Side-chain changes in a minibinder against Internalin A

The target is the LRRCT domain of Internalin A from Listeria monocytogenes serovar 1/2a.

Target sequence: AWTNAPVNYKANVSIPNTVKNVTGALIAPATISDGGSYTEPDITWNLPSYTNEVSYTFSQPVTIGKGTTTFSGTVTQPLKAIFNVKFHVD

Starting binder sequence: SIAERIKEKIKEKFKERYGVNLSDKDIKVVKDGSSNIYELNLSMTKLGHIEISEILNVILEAIKEVQ

This is the structural model for those sequences.
Amino acid sequence: AWTNAPVNYKANVSIPNTVKNVTGALIAPATISDGGSYTEPDITWNLPSYTNEVSYTFSQPVTIGKGTTTFSGTVTQPLKAIFNVKFHVD
Amino acid sequence: SIAERIKEKIKEKFKERYGVNLSDKDIKVVKDGSSNIYELNLSMTKLGHIEISEILNVILEAIKEVQ
Repeated sequence: AWTNAPVNYKANVSIPNTVKNVTGALIAPATISDGGSYTEPDITWNLPSYTNEVSYTFSQPVTIGKGTTTFSGTVTQPLKAIFNVKFHVD
Repeated sequence: SIAERIKEKIKEKFKERYGVNLSDKDIKVVKDGSSNIYELNLSMTKLGHIEISEILNVILEAIKEVQ
């Protein structure tokens, strides 16, 4: 399991998929929390209310010698309880 | 200041509309240098039950009322 450094909450969060197989190719997420979507290399969420973290999983069958096992895990992205916006005042 | 007036209006609106009491540790509004650009920093710890679109509406209304 892996936990990224926290970033501020946003309504639209996008982070890169960093999970690679032994050849260096990205492994598409198996599941994505909170209704997020994947367009390689980015995982994107629309979060209409504050959500304290989002996550995705990966699961890849691999063959080791004559056996088979599963390379799997969870990547977690914490979201700080801070909303930041810039605006213009005339 | 405009920044202080916007901050206080936002606090007032969240109290009136949602019953949420924001303190100065929950909200900061600062002018970005000498420009007409301002930055809002808002803690979400008391606001997690409110959709972000409604929070943005409160902010917009407060800005309009201060001008």

Every statement about binding rests on a computed assessment of a predicted structure, with nothing measured.

The first mutant carries G48R, at a binder loop glycine that only grazes target S49 and Y50. The predicted outcome for engagement of the target is essentially no change. The arginine lies against target Y50, but that contact apparently adds little, and the starting design remains the parent sequence, the best so far and the basis of the next mutant.

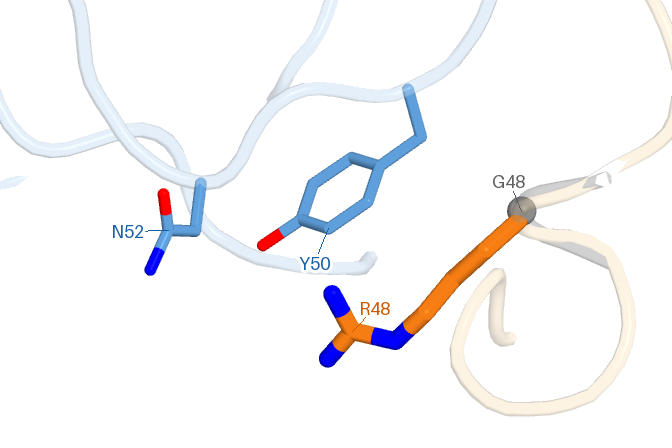
G48R beside target Y50 and N52, with the old side chain in gray, the new one in orange and target residues in blue. These views use one predicted model apiece and draw its polar contacts as dashes; the text follows the consensus of the predictions, so the two can differ.

The next mutant combines I37F, N41Q and I52V. In the binder's second strand, I37 rests on target K86, and N41 skims target I82, F83 and N84. In its second helix, I52 sits against target Y9, P48 and F83. The predicted binding call is a gain, and this becomes the parent sequence. Binder F37 now meets target H88, Q41 reaches target I82, and V52 keeps the isoleucine's contacts. The larger strand residues may cover the target better, although no mutation is tested alone.

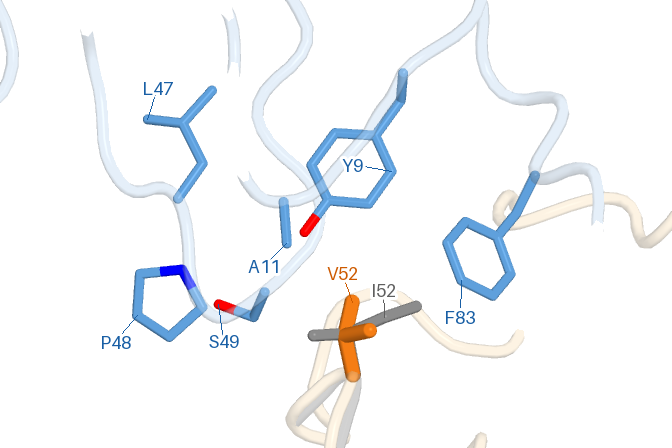
I52V with target Y9, A11, L47, P48, S49 and F83.

S43N changes a serine in the binder's second strand that lightly brushes target A81. Against the parent sequence, the modelled advantage goes to the parent. Asparagine makes no more of that contact, while elsewhere binder E39 loses its hydrogen bond to target N84 and binder I2 meets target V89. These shifts do not clearly explain the loss.

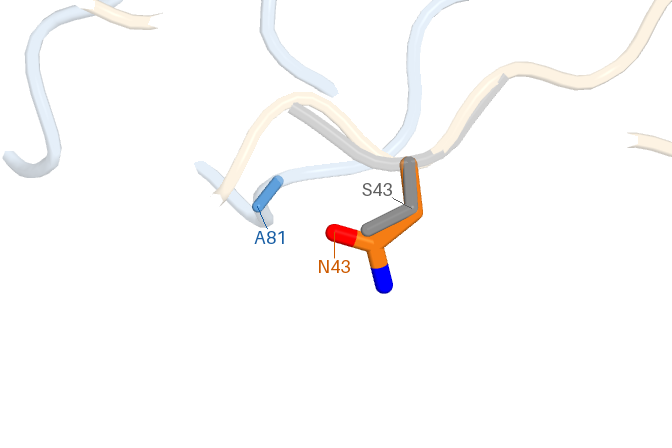
S43N beside target A81.

G48R is now made in the current parent sequence, where the loop glycine again grazes target S49 and Y50. The mutant is predicted to be affinity-lowering and is dropped. This time the arginine fails to settle on target Y50, and contacts of binder M44 with target Y9 and binder Q67 with target V89 disappear. Its effect seems to depend on the surrounding sequence.

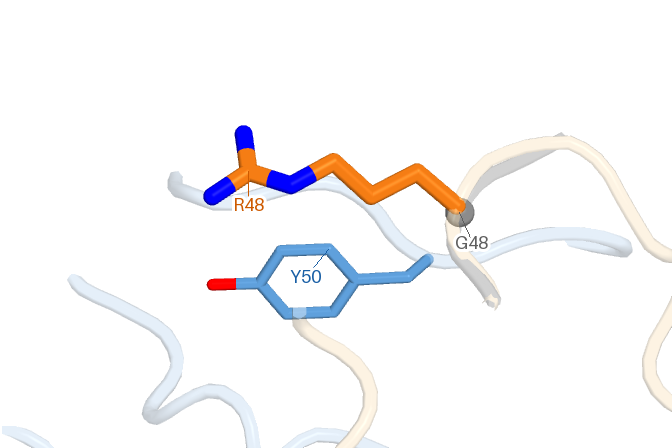
G48R beside target Y50.

V52I restores the original helix residue where the binder's valine contacts target Y9, P48 and F83. The computed outcome for engagement is no real change, so valine stays. Isoleucine keeps the same partners and the backbone hydrogen bond to target P48. Either β-branched residue appears to fit, which suggests that the earlier gain comes from I37F, N41Q or both.

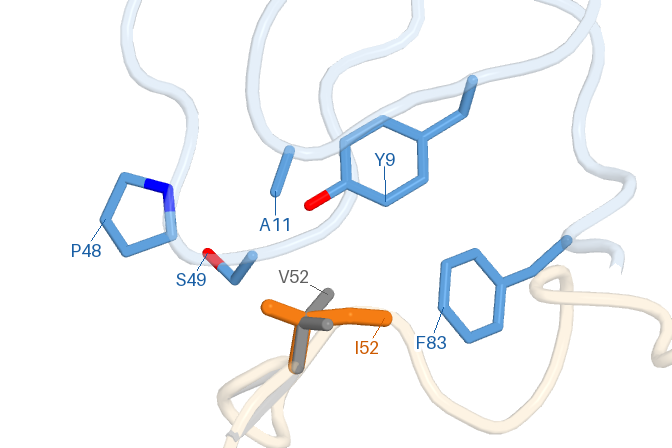
V52I with target Y9, A11, P48, S49 and F83.

I63S replaces an isoleucine in the binder's second helix that leans on target F87. The predicted binding call is a slight gain, and the mutation enters the parent sequence. Serine still touches that ring, now joined by binder L40 and I59 as V29 withdraws, and binder Q41 takes over from E39 in hydrogen bonding to target N84. A smaller side chain may let its neighbors close around the phenylalanine.

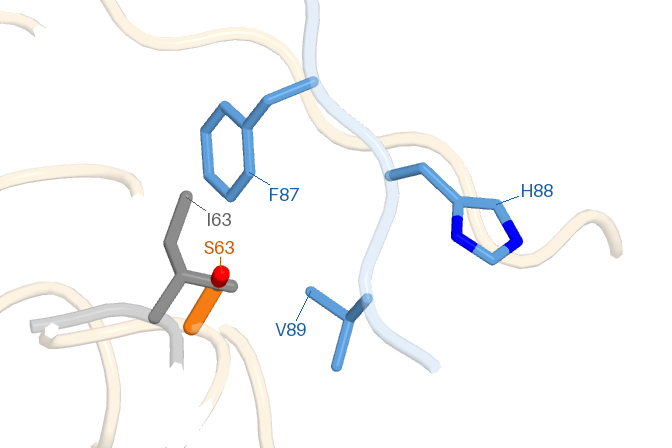
I63S with target F87, H88 and V89.

K15R, G48R and I50V are made together. Binder K15, in the first helix, has no stable target contact, while in the loop G48 skims target S49 and Y50, and I50 skims target S49. Compared with the parent sequence, the mutant has a slight predicted advantage, and all three mutations are carried forward. Binder R48 lies on target Y50, R15 still has no steady partner, and V50 remains peripheral. Arginine against an aromatic ring can be favorable, but G48R alone helps in neither earlier background, so the credit cannot be assigned.

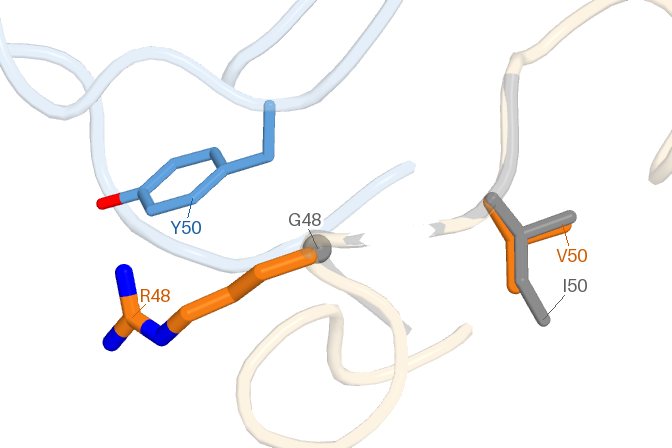
G48R and I50V with target Y50.

Y38L alters a binder strand residue that contacts target F87 and V89 and forms a backbone hydrogen bond with the former. The mutant is predicted to be affinity-preserving, and the parent sequence keeps tyrosine. Leucine gives up target V89 but retains both interactions with target F87, which binder F37 now also reaches. Backbone pairing and some hydrophobic cover may be enough here.

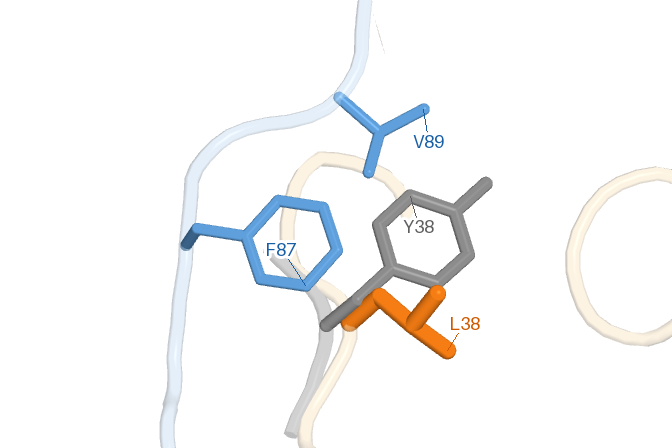
Y38L with target F87 and V89.

Another mutant joins Q41M, V50L and V52W. Beforehand, binder Q41 rests on target I82, V50 brushes target S49, and V52 nestles among target Y9, A11 and F83. The modelled outcome for engagement is a loss, and the set is discarded. Methionine shifts to target N84, leucine has no steady contact, and tryptophan extends its reach to target K10 and V85. Meanwhile binder M44 and R48 both leave target Y50. The bulky indole may displace that loop, though the other mutations could share the blame.

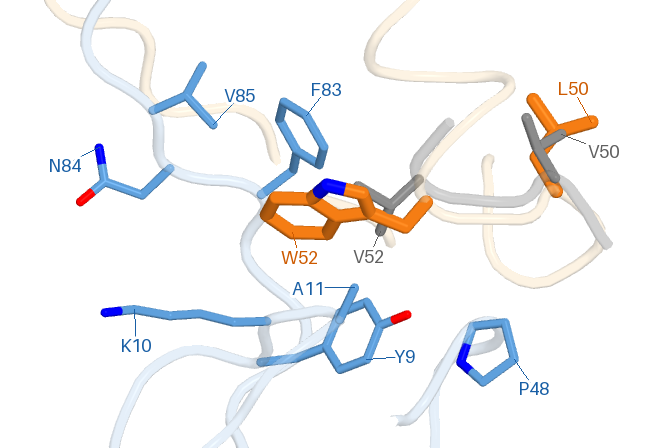
V52W and V50L with target Y9, K10, A11, P48, F83, N84 and V85.

T45L changes a binder loop threonine in marginal contact with target A81. The computed binding call is no change, and threonine is retained. Leucine sits more fully on the alanine, but a lone methyl group probably offers too little surface for this to matter.

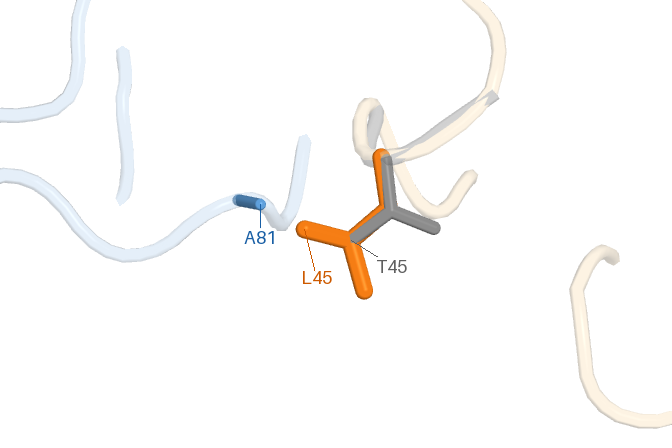
T45L beside target A81.

V50Y places an aromatic residue in the binder loop, where valine only grazes target S49. Set against the parent sequence, the mutant is at a predicted disadvantage and is not kept. The new tyrosine scarcely reaches target P48 and S49, while binder M44, V52 and I55 lose contact with target Y9, A11 and F83, respectively. The ring seems to disturb nearby packing without finding a site of its own.

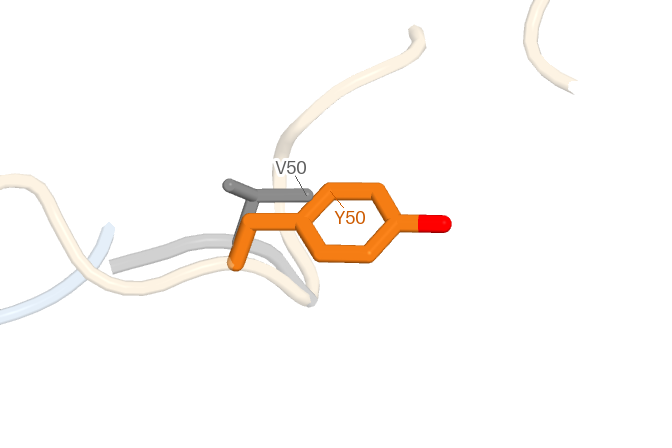
V50Y in the binder, with no target residue near enough to be drawn.

Q41N, V52L and L56E come as a set. Binder Q41 lies on target I82, V52 contacts target Y9, A11 and F83, and L56, also in the second helix, skims target F83 and V85. The mutant is predicted to be strongly affinity-lowering and is rejected. The shorter asparagine loosens its hold on target I82, leucine keeps the valine's partners, and glutamate hardly touches target F83, which also loses binder I55. A carboxylate beside this hydrophobic patch is a plausible cause, since it would shed water without a compensating charge, but its effect is not isolated.

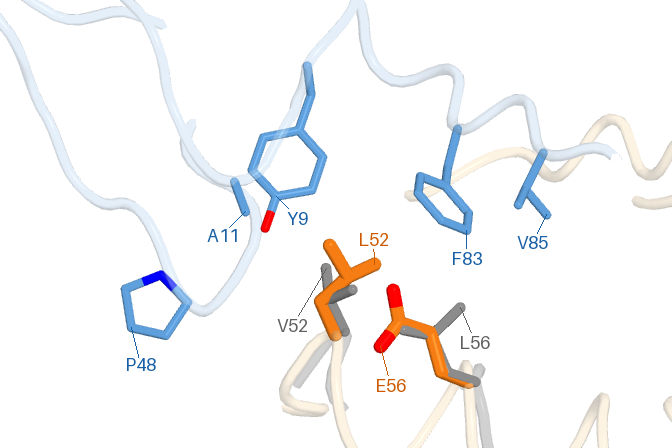
V52L and L56E with target Y9, A11, P48, F83 and V85.

N36Y changes a binder loop residue that rests on target H88 and shares a backbone hydrogen bond with target V89. The expected outcome for engagement is no change, leaving the parent sequence as it is. Tyrosine preserves both interactions and adds contact with target D90. The backbone bond, available to either residue, may matter more than the extra reach.

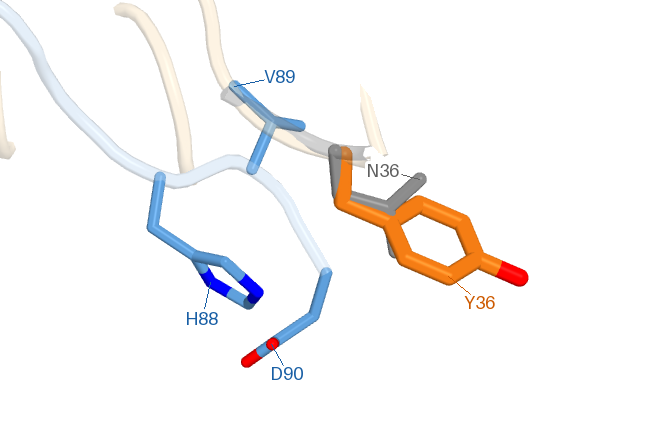
N36Y with target H88, V89 and D90.

D32E lengthens a binder loop aspartate that lies against target K86 and forms a salt bridge with it. The predicted binding call is no change, and aspartate stays. Glutamate keeps the charge but loses the bridge, making only glancing contact. That ion pair probably contributes little, or its loss is offset by new hydrogen bonds from binder N36 and E39 to target V89 and N84, respectively.

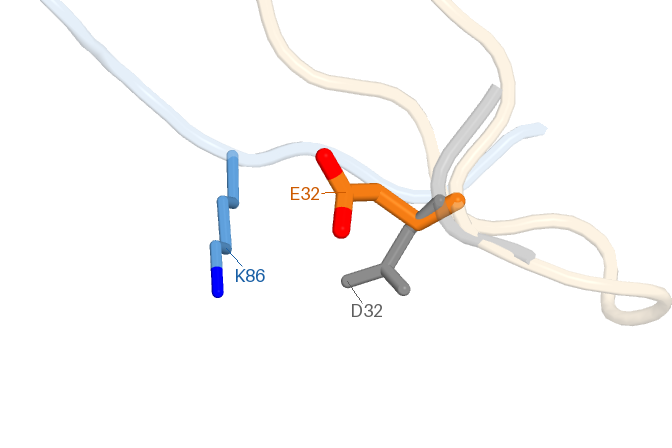
D32E beside target K86.

E39F replaces a glutamate in the binder's second strand that lightly touches target N84, V85, K86 and F87. In the comparison with the parent sequence, a slight modelled advantage goes to the mutant, which becomes the new parent. Phenylalanine settles on target K86, with no contact changes elsewhere. The ring likely covers the lysine's hydrocarbon stem, which may be worth more than a poorly engaged opposite charge.

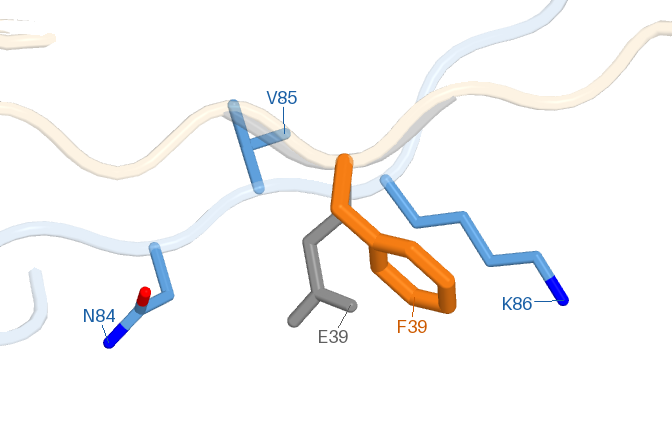
E39F with target N84, V85 and K86.

L56Y enlarges the binder helix leucine at the fringe of target F83 and V85. The mutant is classed as affinity-preserving in the prediction, so leucine remains. Tyrosine makes fuller contact with both residues, and binder I59 also reaches target V85. There seems to be room for a ring, but the contacts do not explain why the added packing brings no benefit.

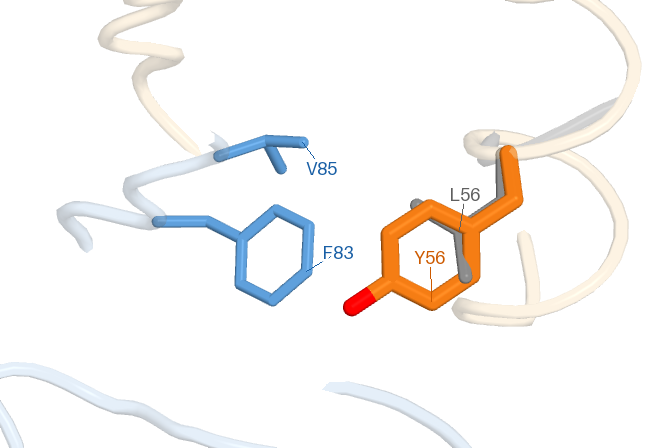
L56Y with target F83 and V85.

F39W, L40H and V52F are introduced together. Binder F39 rests on target K86, L40 pairs its backbone with target V85 while covering both that residue and target F87, and V52 sits among target Y9, A11 and F83. The predicted outcome for engagement is a large loss, and the parent sequence stands. The binder can no longer be placed reliably, so no new contacts can be described. A polar histidine on a hydrophobic surface, crowding by the larger rings, or both could be responsible.

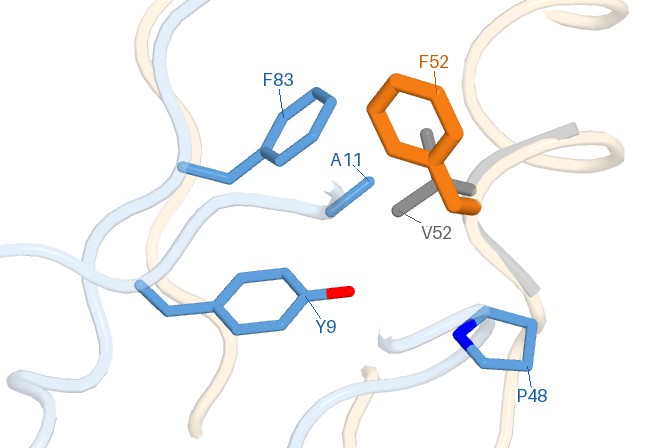
V52F with target Y9, A11, P48 and F83.

The best design overall is therefore the parent sequence established by E39F, carrying K15R, I37F, E39F, N41Q, G48R, I50V, I52V and I63S. It is predicted to bind far better than the starting design, with moderate confidence in the modelled interface.

Final binder sequence: SIAERIKEKIKEKFRERYGVNLSDKDIKVVKDGSSNFYFLQLSMTKLRHVEVSEILNVILEASKEVQ

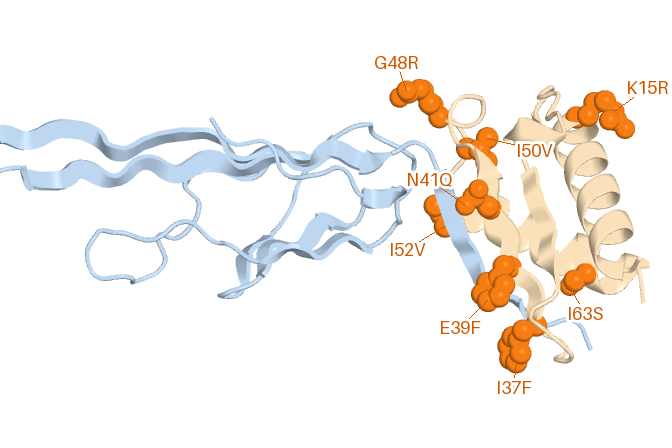
The whole final complex, with the target in pale blue, the binder in pale orange and side chains that differ from the start as orange spheres.

Taken together, the predictions favor a binder that pairs a strand along the target from A81 to V89. Binder positions 36, 38, 40, 42 and 44 supply backbone hydrogen bonds to target V89, F87, V85, F83 and A81, respectively. Hydrophobic side chains reinforce this pairing, with binder tyrosine or leucine at 38 and leucine at 40 covering target F87, and M44 lying among target Y9, Y50, A81 and F83. On the strand's other face, phenylalanine at 39 is slightly favored over glutamate against target K86. Binder F37 near target H88 and Q41 near target I82 and N84 are supported only as part of a group.

In the binder's second helix, the predictions favor valine or isoleucine at 52 against target Y9 and F83, accept leucine or tyrosine at 56, and slightly prefer a small serine at 63 beside target F87. They disfavor asparagine at binder position 43 and tyrosine at 50. Large aromatics at 52, histidine at 40 and glutamate at 56 are also best avoided, although that evidence comes only from combined mutations. Extra contact from binder positions 36, 45 or 56 brings no predicted gain by itself.